The target is a BIG2 domain-containing protein from Brevibacillus panacihumi. Its binding site is made mostly of beta strands, where aromatic side chains lie among threonines and glutamates. The binder is a 114-residue nanobody with three variable loops, CDR1 to CDR3, on a conserved framework. Every structure and binding effect here is computed, and none has been measured.

Target sequence: MMRLLFIDPHVRFVELTYGSFSFVTVITGKQVSMSISVIEERILELLSSNKNFVKLSVDNEQSITLNALYNDRTKADVSDEAKWTSSDEGIAVVKDGVITAISSGEVEIIAEYQGKTVTIYVTVTK

Starting nanobody: QVQLVESGGGLVQAGGSLRLSCAASGSLTGNNIMGWYRQAPGKQRELVAAIDSGGETFYADSVKGRFTLSRDNAKNTVYLQMNSLKPEDTAVYYCNVEDGRRYWGQGTQVTVSS

Here is the predicted structure of the unmutated complex.
Amino acid sequence: MMRLLFIDPHVRFVELTYGSFSFVTVITGKQVSMSISVIEERILELLSSNKNFVKLSVDNEQSITLNALYNDRTKADVSDEAKWTSSDEGIAVVKDGVITAISSGEVEIIAEYQGKTVTIYVTVTK
Amino acid sequence: QVQLVESGGGLVQAGGSLRLSCAASGSLTGNNIMGWYRQAPGKQRELVAAIDSGGETFYADSVKGRFTLSRDNAKNTVYLQMNSLKPEDTAVYYCNVEDGRRYWGQGTQVTVSS
């Protein structure tokens, strides 16, 4: 829906629900234009992983898919956008959702995205 | 917000058993993980066991075969049955819930005497 907003008789606003606006005004006989973009704000409602419990042998890898569900019902794989941390990099390391086993033990892999976290519990065996 | 209340700790002789429970109150999604961590004096807090909403479990190697984790989804309550207790199991046990954030209980003391 398009709505027209006025602030000054020489400035004319066009408001859209989404997308970009352009408007033109005249100041002292000279035309001035500018563009304003309205960016849709999605709110992250749920962050989930395809696995939460992982068993790996040393030197093997496990890929974890981290899914964001937003308030507009869209989904996205955010595995390469999340911050991934390991509770003990001597046992396992993580990058962009890929867990690499280093030595035997137990470790937590934590993904954080837009203020939400998911924990992956990993056992590494020889 | 979520609040956790632990119960069931205490003093027990080696070889004995205790059952811990933790009731979660507040708004939980249907996709959460409940579990227990423990912290002995002078040591870092460590995972004991975790269970997802579908009932899949994860146990630290130090407790496998002795501890059993279960949950009642209708009551948002998790239970830790601790059998064959050893003095090295002495710690403060903390309930944990993972539901977009990490929530922690206040802790309950478990002391295993020889």

Numbering runs sequentially along each chain and follows no antibody scheme. Residues belong to the binder unless identified as the target's. Each variant is compared with the current lead, at first the starting nanobody.

R102, in CDR3, forms a salt bridge with target E108. If R102F were adopted, would it be worth keeping?

No, predicted binding declines sharply. The model cannot place this variant reliably, so its contacts are unknown. A likely cause is that phenylalanine has no positive charge to pair with the glutamate.

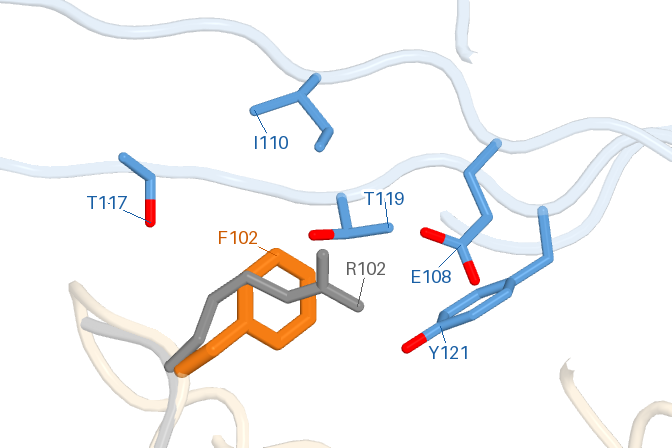
R102F is overlaid on the starting pose, with the old side chain gray, the new one orange, and target E108, I110, T117, T119 and Y121 blue. Only one of the repeated predictions is pictured each time, with dashes for its possible hydrogen bonds; the text follows the consensus of the predictions, so the two can differ.

Is R102G, which removes the side chain that reaches target E108, expected to increase affinity?

No, a large decrease is expected, again without a dependable pose. Glycine cannot form the salt bridge, and its flexibility may also loosen the loop.

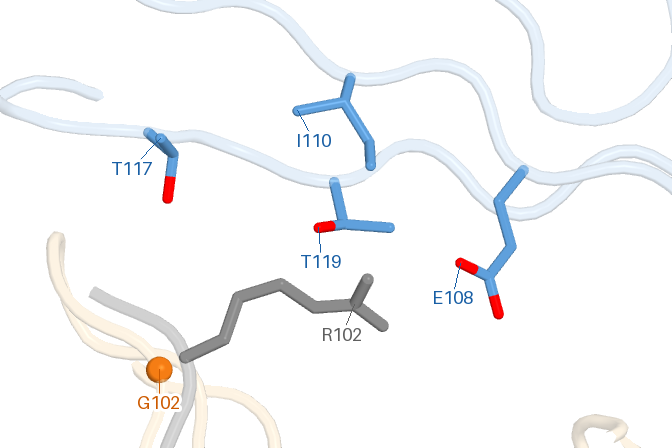
R102G is overlaid on the starting pose beside target E108, I110, T117 and T119.

T57, in CDR2, only grazes target F53, while R102 pairs with target E108. How would you characterise the outcome of T57Y/R102Y?

Predicted binding is severely impaired, and no clear arrangement of the complex emerges. Tyrosine can donate a hydrogen bond but is uncharged, so the missing arginine is a plausible cause. The part played by T57Y cannot be separated.

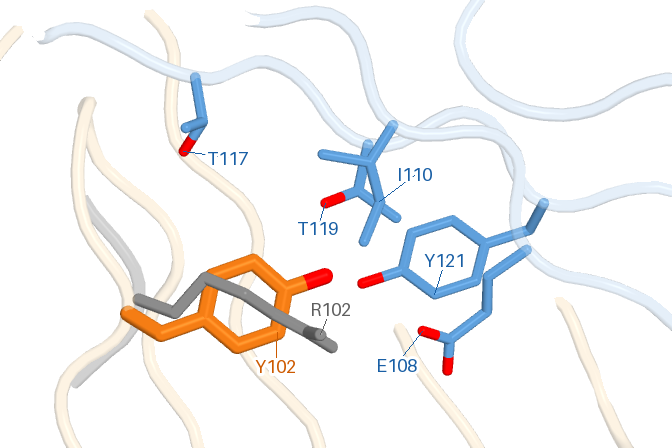
R102Y is overlaid on the starting pose beside target E108, I110, T117, T119 and Y121.

T29, in CDR1, has no lasting contact with the target, and A50, in CDR2, rests against target F53 and Y121. Does T29S/A50V make the binder less sticky?

No, it is predicted to become stickier, and this variant becomes the current lead. V50 meets the same two rings, S29 brushes target L46, and R102 gains a hydrogen bond to target Y121. Valine's extra methyl groups may fill the space against the rings more snugly, though neither change can be credited alone.

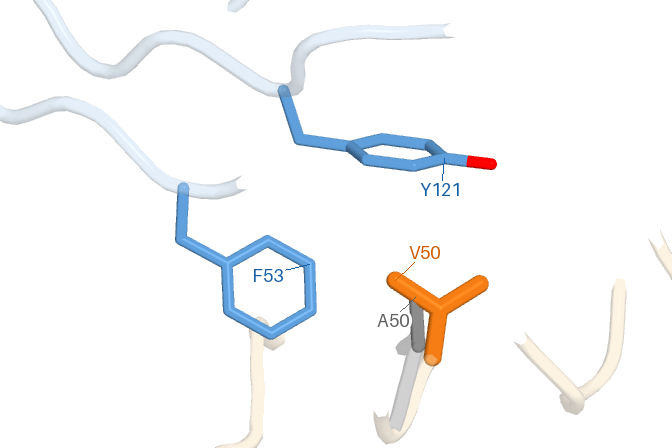
A50V is shown with target F53 and Y121.

E98, in CDR3, lies against target V118 and T119 and hydrogen-bonds to target Y121 and to both the side chain and backbone of target T119. What does E98K do to affinity?

It greatly reduces predicted affinity and leaves the pose uncertain. Glutamate accepts hydrogen bonds, whereas lysine's side chain donates them, so the change probably dismantles this polar network.

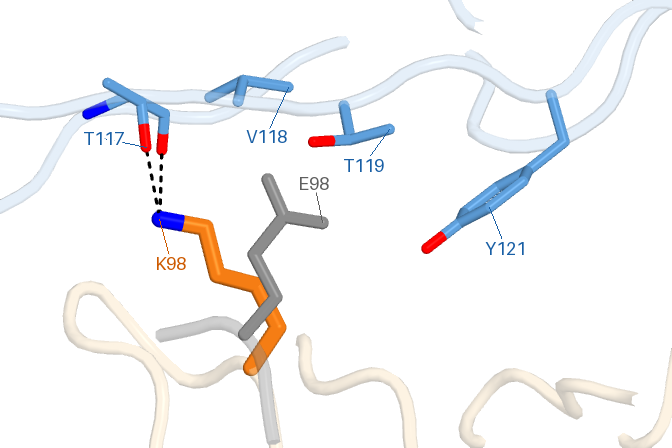
E98K is shown with target T117, V118, T119 and Y121.

In the current lead, R102 hydrogen-bonds to target T119 and Y121 as well as pairing with target E108. Would R102S be worth adopting?

No, modelled binding falls steeply. S102 makes only glancing contact with target T117. Serine is polar, but it apparently lacks the reach and charge that arginine brings.

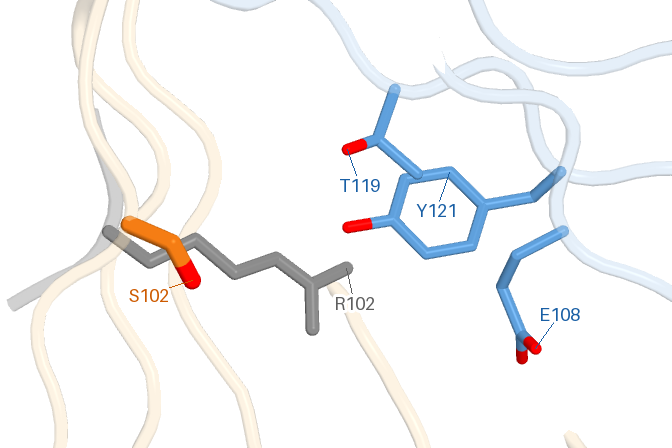
R102S is shown with target E108, T119 and Y121.

G100, in CDR3, shares a backbone-to-backbone hydrogen bond with target T117, and E98 bonds to target T119 and Y121. Is E98K/G100N expected to increase affinity?

No, a large drop is expected. K98 now hydrogen-bonds to target T117 and leans on target T119, while N100 touches target K116 and keeps a backbone bond to target T117. Elsewhere, D52 gains a hydrogen bond to target N52, but Y37 stops packing against target E108, and K64 comes near the like-charged target K55. E98K was damaging alone and could account for the loss, so this says little about G100N.

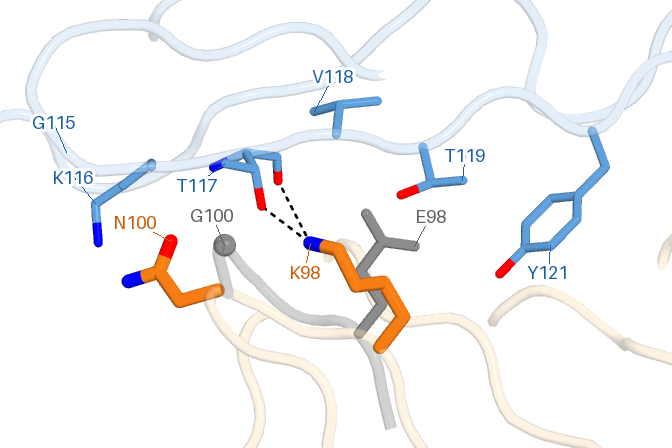
E98K/G100N is shown with target G115, K116, T117, V118, T119 and Y121.

F58, in CDR2, nestles against target F53, Y121, V122 and T123. How would you describe binding after F58T?

It is predicted to be badly impaired. T58 just skims target F53 and T123, and R102 loses its hydrogen bond to target Y121. Threonine is probably too small to cover the patch that the phenyl ring buried.

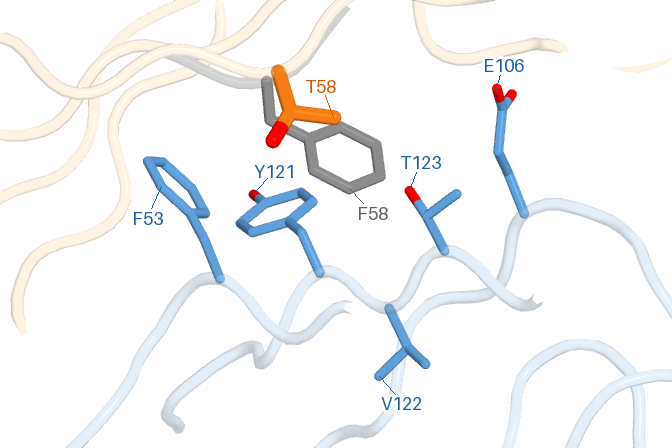
F58T is shown with target F53, E106, Y121, V122 and T123.

G100 holds target T117 through its backbone alone. With G100E, does the binder become less sticky?

Yes, it is predicted to be much less sticky. E100 keeps the backbone bond and adds contacts with target L46 and K116, so the contacts do not explain the loss. One possibility is that a negative charge is costly to shield from water here, with target E45 nearby.

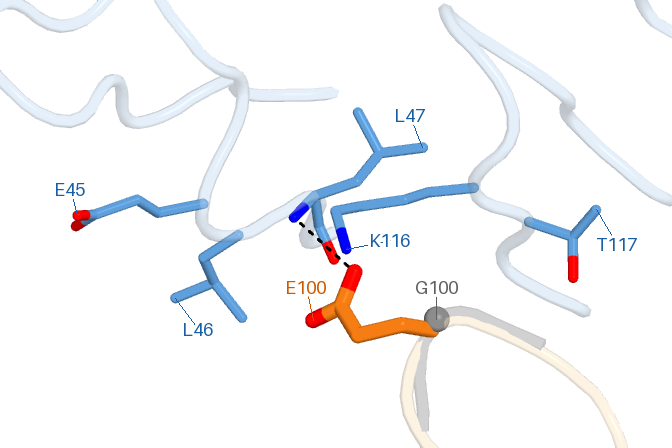
G100E is shown with target E45, L46, L47, K116 and T117.

I33, in CDR1, sits against target N52 and Y121. What does I33S do to affinity?

It lowers computed affinity by a wide margin. S33 scarcely reaches target N52 and no longer meets target Y121, which also loses its hydrogen bond from R102. The position seems to need a side chain long enough to lie against the tyrosine.

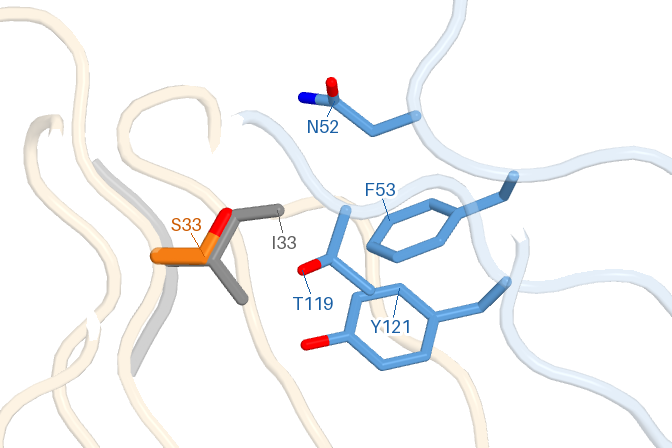
I33S is shown with target N52, F53, T119 and Y121.

N31, in CDR1, lightly touches target S48, and E98 engages target V118, T119 and Y121. If N31G/E98K were adopted, would it be worth keeping?

No, predicted binding declines heavily, and the binder has no trustworthy placement. The lysine is again the likely cause, and N31G does not make up for it.

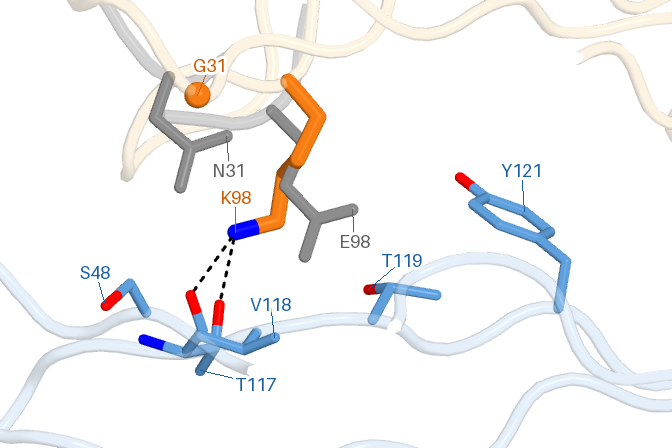
N31G/E98K is shown with target S48, T117, V118, T119 and Y121.

D52, in CDR2, lies against target F53. Is D52I expected to increase affinity?

No, a decrease is expected. I52 packs against target N52 and F53, and those contacts offer no clear reason for the result. Aspartate may suit the spot because it can hydrogen-bond with water or with the target's asparagine, as isoleucine's side chain cannot.

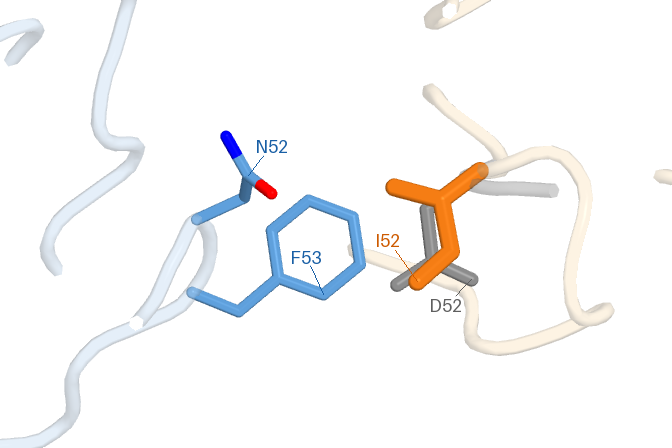
D52I is shown with target N52 and F53.

G100 still contributes only its backbone bond to target T117. How would you characterise G100N on its own?

Predicted binding improves, and the change joins T29S/A50V in the current lead. N100 preserves that bond, adds hydrogen bonds to the backbone of target L47 and T117, and packs against target L47 and K116. R102 loses its bond to target Y121. The neutral amide appears to bridge two target strands, which the longer, charged glutamate did not do. The result also points to E98K as the source of the loss in E98K/G100N.

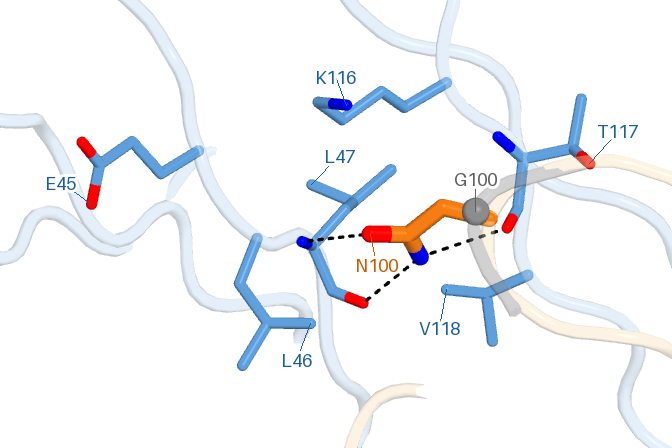
G100N is shown with target E45, L46, L47, K116, T117 and V118.

I51, in CDR2, is in faint contact with target F53, and E98 hydrogen-bonds to target T119. Does I51Y/E98D leave the binder less sticky?

Yes, it is modelled as far less sticky, with no settled pose. Aspartate keeps the charge but may fall short of the threonine, or the bulky tyrosine may distort CDR2. Either change could be responsible.

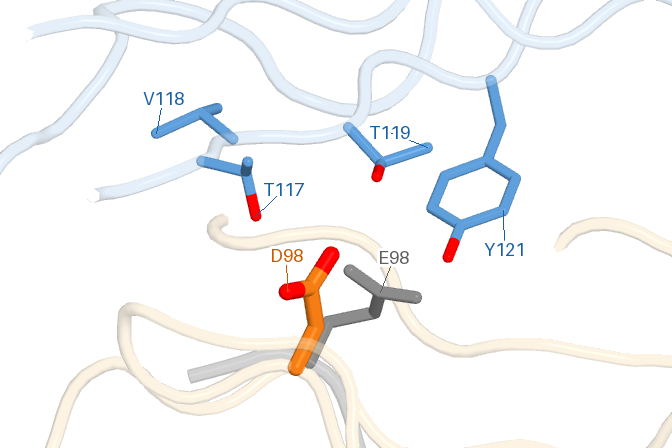
E98D is overlaid on the earlier design's pose beside target T117, V118, T119 and Y121.

I33 presents a purely nonpolar side chain to target N52 and Y121. What does I33K do to affinity?

It raises predicted affinity, and the change is added to the current lead. K33 keeps both packing contacts and hydrogen-bonds to target N52 and the backbone of target T119. Y37 also gains a hydrogen bond to target Y121, D52 gains one to target N52, and E98 settles against target V118. Lysine's carbon chain probably stands in for isoleucine, while its amino group reaches additional polar partners.

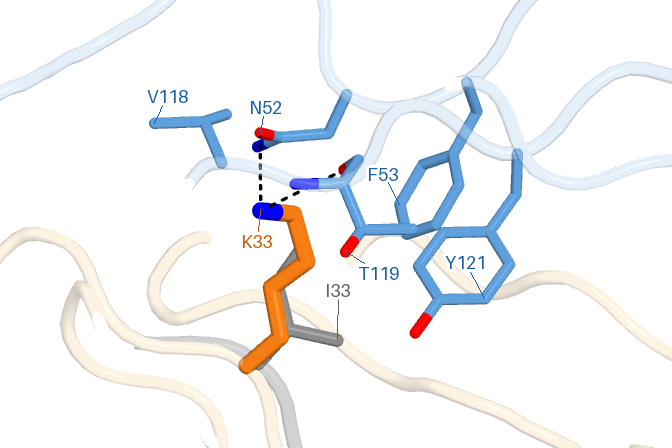
I33K is shown with target N52, F53, V118, T119 and Y121.

K33 now links target N52, Y121 and the backbone of target T119. Would K33N be worth keeping?

No, computed binding weakens greatly. N33 has only marginal contact with all three. N100 shifts toward target E45 and L46, giving up its packing against target L47 and a bond to the backbone of target T117, and R102 loses a bond to target T119. Together with I33S, this suggests that polarity cannot replace length at position 33.

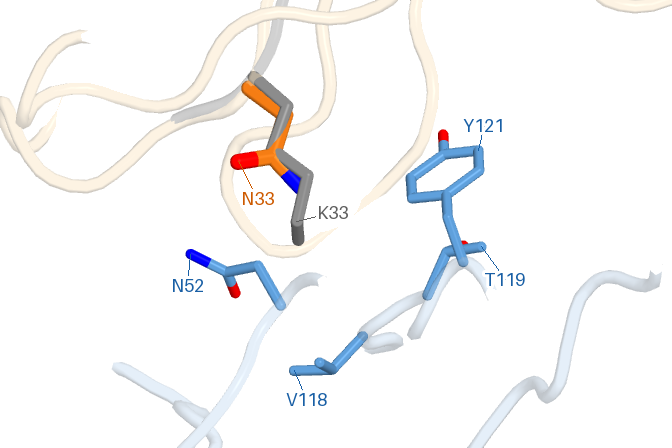
K33N is shown with target N52, V118, T119 and Y121.

E56, in CDR2, rests on target F53. Is E56D expected to increase affinity?

No, essentially no change is expected, and the current lead keeps E56. D56 touches the same ring with the same charge, so the contact seems to tolerate a side chain one carbon shorter.

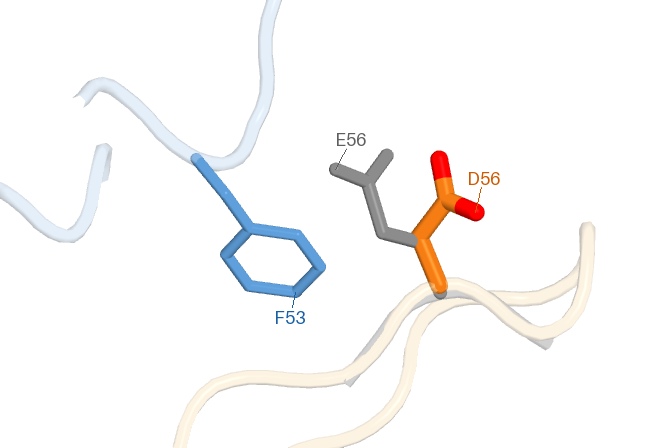
E56D is shown with target F53.

The best design overall carries T29S/I33K/A50V/G100N. It is predicted to bind far better than the starting nanobody, and its interface is modelled with confidence.

Final sequence: QVQLVESGGGLVQAGGSLRLSCAASGSLSGNNKMGWYRQAPGKQRELVAVIDSGGETFYADSVKGRFTLSRDNAKNTVYLQMNSLKPEDTAVYYCNVEDNRRYWGQGTQVTVSS

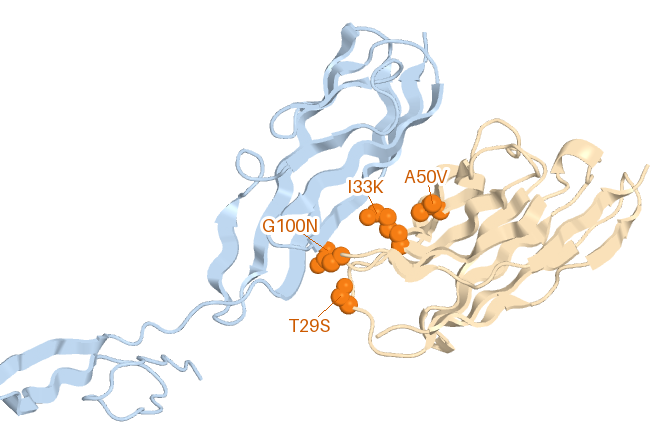
The whole final complex is shown with the target pale blue, the binder pale orange, and the side chains that differ from the start as orange spheres.

The predictions favor a binder that covers target F53 and Y121 with nonpolar surface and makes well-placed polar contacts along the neighboring strands. The large ring of F58 supplies much of the cover, alongside V50 and framework L47, although valine was only tested together with T29S. Position 33 favors a long side chain, and lysine, which both packs and donates hydrogen bonds, does best among those tried. Framework Y37 bonds to target E108 and Y121 but was never varied.

In CDR3, the predictions favor glutamate at 98 to accept hydrogen bonds from target T119, a neutral amide at 100 to link the backbones of target L47 and T117, and arginine at 102 to pair with target E108. Position 56 accepts either acidic residue. The predictions argue against short polar residues at 33 or 58, isoleucine in place of D52, lysine at 98, glutamate at 100, and aromatic or small uncharged replacements for R102.